A binder for this site on the AP complex sigma subunit had to cover exposed hydrophobic side chains while accommodating the charged and polar groups around them. Burying a greasy surface is generally favorable, but burying a charge without a partner is costly. All structures and outcomes here were computed, with changes in binding judged by how a structure prediction model rated each variant's interface.

The target's sequence: MPLGRQMQFMLLFSRQGKLRLQKWYVPLSDKEKKKITRELVQTVLARKPKMCSFLEWRDLKIVYKRYASLYFCCAVEDQDNELITLEIIHRYVELLDKYFGSVCELDIIFNFEKAYFILDEFLLGGEVQETSKKNVLKAIEQADLLQETNHCSLYAVPAQKQKLIF

The starting design, an 83-residue helical minibinder: MEIDLTPEEAELLQKVIEEGHGEVLILYLKMFKEYLEKEEYDKAYAVWRKYRNEYKNSPNAVRLAEIVMVKIIDQLGAFDDRQ

This is the structural model for those sequences.
Amino acid sequence: MPLGRQMQFMLLFSRQGKLRLQKWYVPLSDKEKKKITRELVQTVLARKPKMCSFLEWRDLKIVYKRYASLYFCCAVEDQDNELITLEIIHRYVELLDKYFGSVCELDIIFNFEKAYFILDEFLLGGEVQETSKKNVLKAIEQADLLQETNHCSLYAVPAQKQKLIF
Amino acid sequence: MEIDLTPEEAELLQKVIEEGHGEVLILYLKMFKEYLEKEEYDKAYAVWRKYRNEYKNSPNAVRLAEIVMVKIIDQLGAFDDRQ
Repeated sequence: MPLGRQMQFMLLFSRQGKLRLQKWYVPLSDKEKKKITRELVQTVLARKPKMCSFLEWRDLKIVYKRYASLYFCCAVEDQDNELITLEIIHRYVELLDKYFGSVCELDIIFNFEKAYFILDEFLLGGEVQETSKKNVLKAIEQADLLQETNHCSLYAVPAQKQKLIF
Repeated sequence: MEIDLTPEEAELLQKVIEEGHGEVLILYLKMFKEYLEKEEYDKAYAVWRKYRNEYKNSPNAVRLAEIVMVKIIDQLGAFDDRQ
């Protein structure tokens, strides 16, 4: 299994913490998966936007990156390479974007089976041996440029919620 | 249906109204909601893709449509048991 031992799971979730996709490579009960998901989503979402894409959580290295409205979050073992894991996330986003054309959260929600299929083909040996240092560095630079740049400065506008009714 | 908006999303809504796209957006949101309620997911997705294409030159409108459609999905609980 190409990544079964290295990657333990991948989660896609919204800015509001709603799980959109989950792939597990370790045998865990549904209760354990839900607990891990809840704790990890909460931890990642609590981090400030400028914090690095890596954190340690329990015995795992967590690699995450935000693309538009979705967080891509992978857990790998302590000995695994975080930069390669980040490249895996970037490449998966590139594949989704190629398939859907400017991929957005709605595309993933409505086509979750296709999103899972693309991930499985990509991680089960569908990845071309594109391991050149140049491509990895370019992918990292591209991902940094695509990261959400709306750091919220102090708002002067009154903070009032509105409703859209229809 | 009532959809809560953050202050940033409410500001986006104001821009969409000022651009003259509010009434058409409401029609698309109603169609989207109705197809989701009928579990006609391929048609609901087609509503989004049609709106995105028709308003591709109005990025505020497309962005607001995306935001609200995701909220409709989550508020209705569509796909909660399928992911």

The binder's second, third and fourth helices gathered around the target's Leu106, Ile109 and Phe110, while its N-terminal segment lay along the target's C-terminal tail. Each candidate was made by replacing binder residues in the running best.

The first candidate changed Leu27 to Lys and Arg82 to Trp. Leu27 had no lasting contact, while Arg82, in the C-terminal loop, rested against the target's Phe112. Predicted affinity increased, and this became the running best. Lys27 stayed off the target, Trp82 kept the Phe112 contact, and the binder's Gln83 gained a hydrogen bond to the backbone of target Leu19. An indole plausibly covers a phenyl ring better than arginine does, though the replacements were not separated.

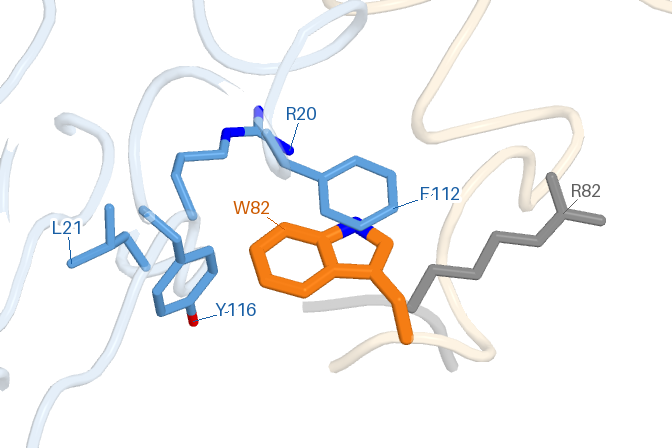
Arg82 to Trp near target Phe112 and Tyr116, with the old side chain gray, the new one orange and target residues blue. The close-ups each come from a single predicted structure, whose polar contacts are dashed; the text follows the consensus of the predictions, so the two can differ.

Next came Trp48 to Leu, Val70 to Ala and Trp82 to Val. On the target, Trp48 in helix 3 had covered Cys104 and Leu106, Val70 in helix 4 had met Glu105, Leu106 and Ile109, and Trp82 had touched Phe112. The candidate ranked worse. Val82 still reached Phe112, but Leu48 lost Cys104 and Ala70 only grazed the surface. Shrinking these side chains probably left hydrophobic surface poorly covered.

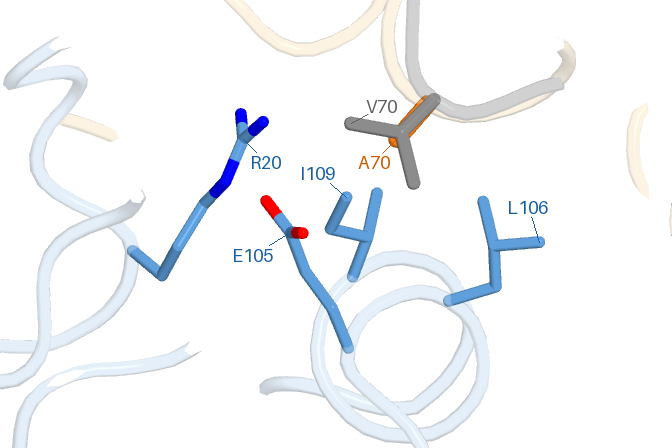
Val70 to Ala, with target Glu105, Leu106 and Ile109.

Another candidate combined Glu8 to Arg, Tyr45 to His and Ile73 to Arg. Glu8 had brushed the target's Arg15. Tyr45 had hydrogen-bonded to target Asp107 and Asn111 and leaned on Phe110, and Ile73 had sat against target Ile109 and Phe110. Predicted affinity decreased sharply, and the model could not place the binder with confidence. A charge in the hydrophobic patch and the loss of tyrosine's hydroxyl were both plausible causes.

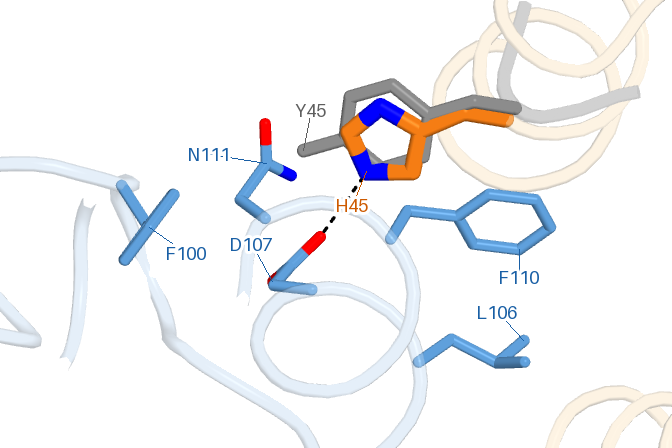
Tyr45 to His, with target Asp107, Phe110 and Asn111.

Asn53 to Glu, Arg63 to Leu and Gln83 to Asn followed. Asn53 had no regular partner, Arg63 lay near the like-charged target Arg15, and Gln83 bonded to the backbone of target Leu19. This candidate ranked better and was carried forward. Asn83 kept its hydrogen bond and also nestled against Leu19, while Glu53 and Leu63 made no stable contacts. Relief of charge repulsion, a snugger terminus, or both may have helped.

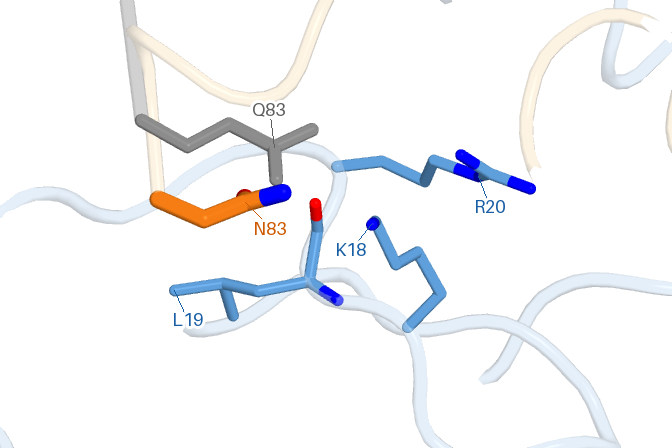
Gln83 to Asn beside target Lys18, Leu19 and Arg20.

Glu18 to Ala and Ser58 to Ala altered positions in helix 1 and a loop, neither in steady contact with the target. Predicted affinity was essentially unchanged, and the running best stood. The alanines made no lasting contacts either, which probably explained the indifference.

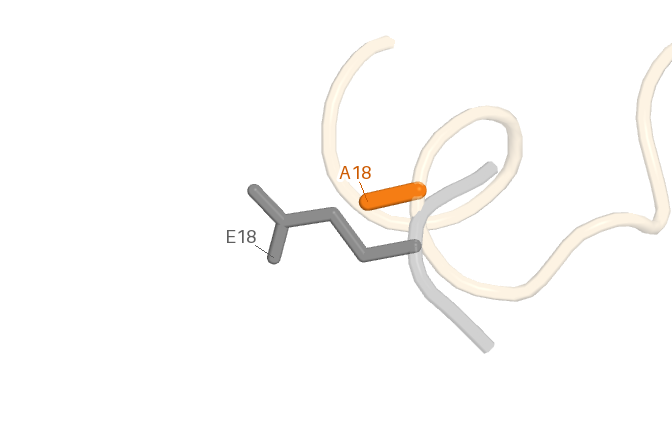
Glu18 to Ala, with no target residue close enough to draw.

The next replacements were Thr6 to Tyr, Leu13 to Trp and Phe32 to Trp. Thr6 had been free, Leu13 had skimmed target Leu164, and Phe32 in helix 2 had pressed on target Phe110. The result ranked worse. On the target, Tyr6 reached Arg15 and Lys161, Trp13 met Leu164, and Trp32 added Leu106. However, the binder's Leu36 lost Phe110 and its Tyr45 stopped packing against Asn111. The larger rings may have displaced neighbors that already fitted well.

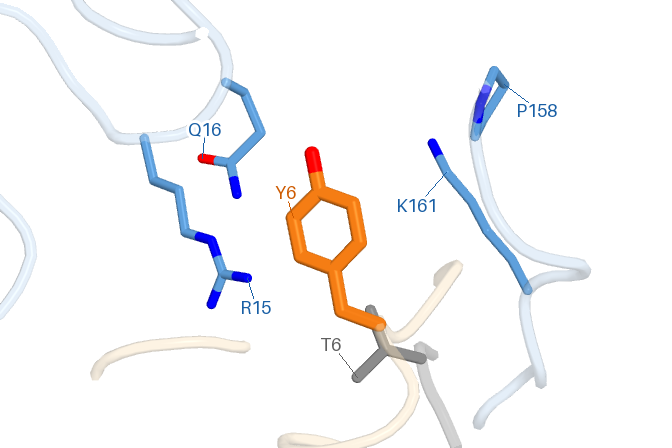
Thr6 to Tyr near target Arg15 and Lys161.

Asp4 to Thr was then paired with Trp48 to Leu. Asp4 had formed a salt bridge with target Lys163, and Trp48 had spanned target Cys104 and Leu106. Predicted affinity decreased. Thr4 lay against target Lys161 instead, Leu48 again retained only Leu106, and the binder's Val70 lost target Ile109. The recurrence suggested that leucine was too small at position 48, although the lost salt bridge could also have mattered.

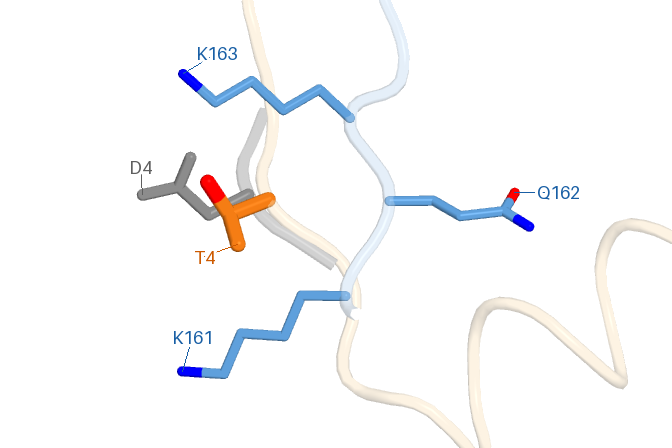
Asp4 to Thr, with target Lys161, Gln162 and Lys163.

Leu5 to Glu, Ser58 to Ala and Glu66 to Ile came next. Leu5 had shared a backbone hydrogen bond with target Gln162 and touched Leu164, Ser58 had been free, and Glu66 in helix 4 had lain over target Cys104 and Leu106. The candidate ranked better, becoming the running best. The pose shifted, and the binder's Met1, Glu2 and Glu5 let go of the target's tail. Ala58 remained free, and Ile66 kept the glutamate's partners. Isoleucine probably suited that nonpolar surface better than a carboxylate, but releasing the tail may also have contributed.

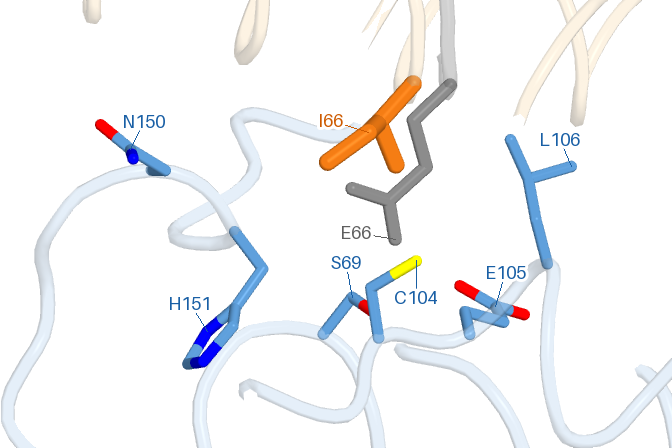
Glu66 to Ile, with target Cys104, Glu105 and Leu106.

A further candidate carried Glu5 to Leu, Glu23 to Lys and Trp82 to Arg. Neither glutamate had a steady partner, and Trp82 lay on target Phe112. Predicted affinity decreased. In a shifted pose, Leu5 regained target Gln162 and Leu164, while Lys23 stayed free. Arg82 still touched Phe112, but the binder's Phe79 no longer did, suggesting that tryptophan had helped to seat this loop.

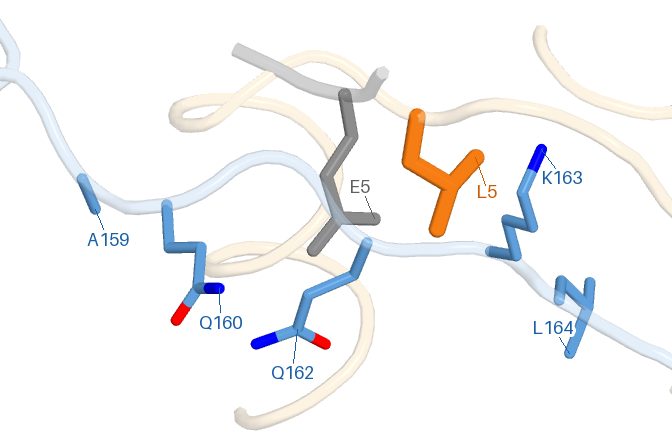
Glu5 to Leu, with target Gln162, Lys163 and Leu164.

Arg52 to Phe was tried with Ile72 to Thr. Arg52 in helix 3 had hydrogen-bonded to the backbone of target Gly101 and Ser102 and formed a salt bridge with Asp107, whereas Ile72 had no lasting contact by then. The ranking hardly moved, and neither replacement was kept. The pose shifted, with Phe52 simply resting on Ser102 and Thr72 unengaged. The contacts did not explain why losing those polar bonds cost so little.

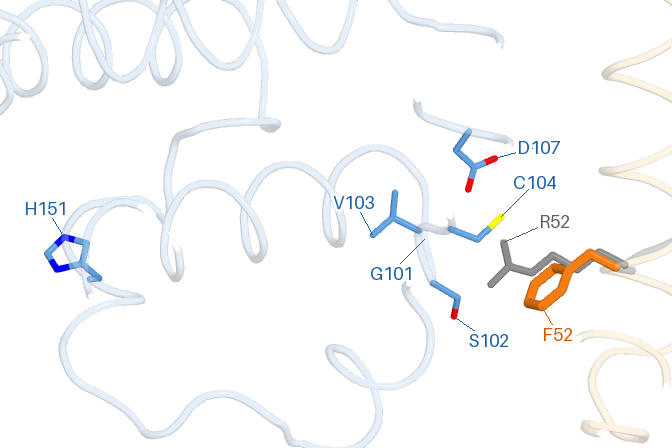
Arg52 to Phe, with target Gly101, Ser102 and Asp107.

Glu5 to Leu and Trp82 to Arg were then tested as a pair, again replacing a free glutamate and the ring on target Phe112. This ranked worse too. The pose shifted, Leu5 rejoined the tail, and Phe79 again lost Phe112 although Arg82 kept it. Lys23 was therefore unnecessary for the decline, and restored tail contacts did not rescue the design. Which reversion mattered remained open.

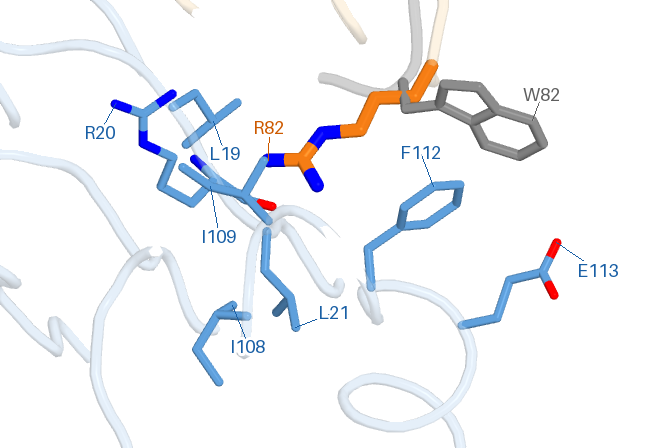
Trp82 to Arg, with target Ile109, Phe112 and Glu113.

Asp4 to Asn, Glu5 to Arg and Leu63 to Ala all concerned residues now without steady target contacts. Predicted affinity stayed about level, leaving the running best in place. The pose shifted, but none of the new side chains engaged. Position 5 apparently did not require a negative charge, nor position 63 a leucine.

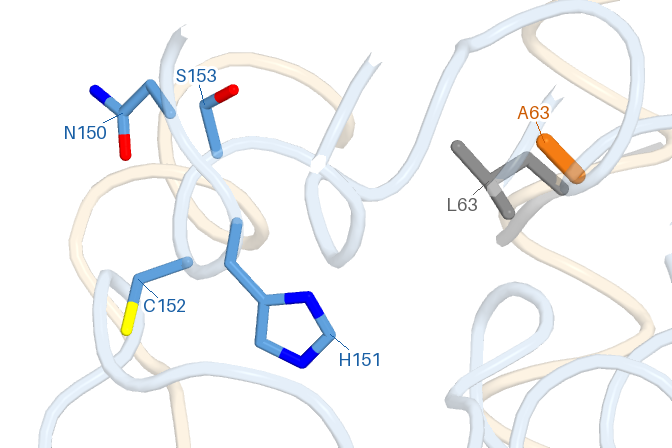
Leu63 to Ala near target Asn150, His151 and Cys152.

Glu9 to Met, Leu36 to Asp and Asn83 to Asp made up another candidate. On the target, Glu9 had grazed Tyr155, Leu36 in helix 2 had covered Phe110, and Asn83 had touched Leu19 and made a backbone hydrogen bond to Gln22. It ranked far worse. The binder adopted a different pose, in which none of the new residues held a contact. A carboxylate facing Phe110 was a likely culprit, though it was not tested alone.

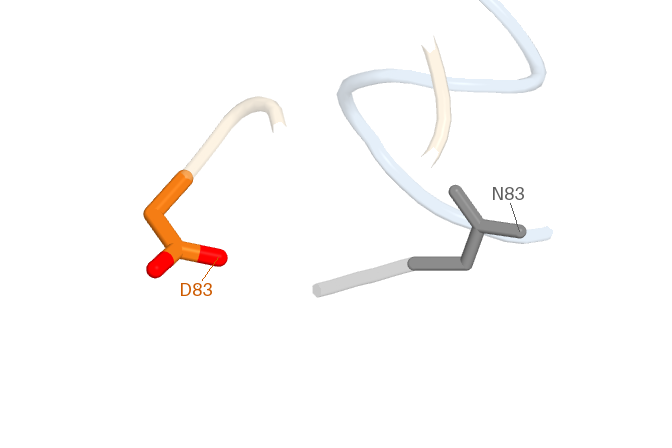
Asn83 to Asp, with the old binder laid onto the new pose and no target residue close enough to draw.

Helix 4 then received Ile67 to Lys, Asp74 to Pro and Gln75 to Asn. Ile67 had met target Leu154, Asp74 had paired with target Arg20, and Gln75 had been free. Predicted affinity decreased steeply. In a shifted pose, Asn75 hydrogen-bonded to target Lys18, but Lys67 and Pro74 lost their predecessors' contacts. The binder's Phe79 also left target Phe110, and Trp82 left Phe112. Proline lacks a backbone amide hydrogen and may have distorted the helix leading into that loop.

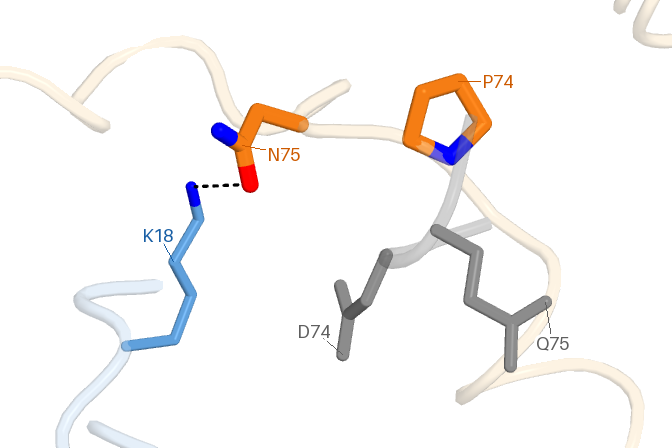
Gln75 to Asn and Asp74 to Pro near target Lys18, with the old binder laid onto the new pose.

Trp48 to Leu returned alongside Arg52 to Gln and Val70 to Met. On the target, Trp48 had covered Cys104 and Leu106, Arg52 had bonded to Gly101, Ser102 and Asp107, and Val70 had met Glu105, Leu106 and Ile109. The candidate ranked much worse. As the pose shifted, Leu48 lost Cys104, Gln52 only brushed it, Met70 missed Ile109, and the binder's Phe79 lost Phe112. Since phenylalanine had been tolerated at position 52, poorer packing seemed a likelier explanation than the lost polar bonds alone.

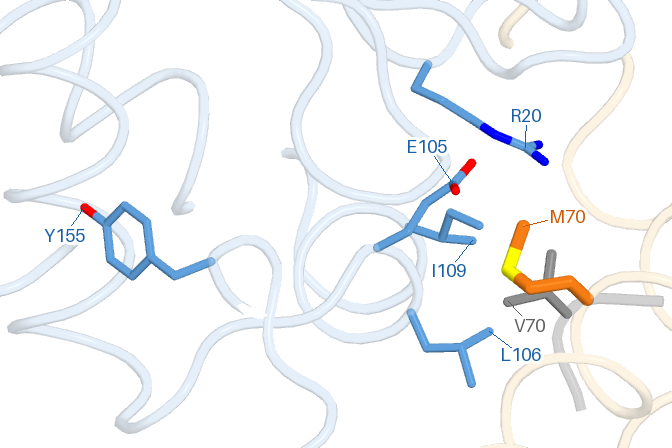
Val70 to Met, with target Glu105, Leu106 and Ile109.

The best design overall carried Leu5 to Glu, Leu27 to Lys, Asn53 to Glu, Ser58 to Ala, Arg63 to Leu, Glu66 to Ile, Arg82 to Trp and Gln83 to Asn. It ranked far better than the start, with a confidently predicted interface.

Its sequence: MEIDETPEEAELLQKVIEEGHGEVLIKYLKMFKEYLEKEEYDKAYAVWRKYREEYKNAPNAVLLAIIVMVKIIDQLGAFDDWN

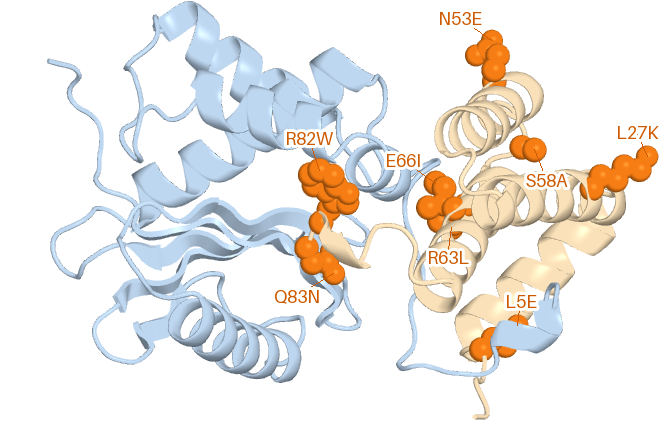
The final complex, with the target pale blue, the binder pale orange and side chains that differ from the start as orange spheres.

With the caution that replacements always came in groups, the predictions favored close hydrophobic coverage of this target. The binder's large Trp48 and branched Ile66 covered target Cys104 and Leu106, with Met69 and compact Val70 alongside. Binder Phe32, Leu36, Ala44, Ile73 and Phe79 surrounded target Phe110, Ile67 met target Leu154, and aromatic Phe79 and Trp82 shared target Phe112.

At the rim, the favored design offered complementary polar groups: binder Tyr45 for target Asp107 and Asn111, binder Arg49 and the more replaceable Arg52 for Asp107, binder Asp74 and Asp80 for target Arg20 and Lys18, and neutral Asn83 beside target Leu19. Gripping the target's tail appeared unnecessary. The predictions argued against charges in the hydrophobic patch, a positive residue near target Arg15, proline in helix 4, leucine at position 48, and resizing the side chains at positions 32 and 70.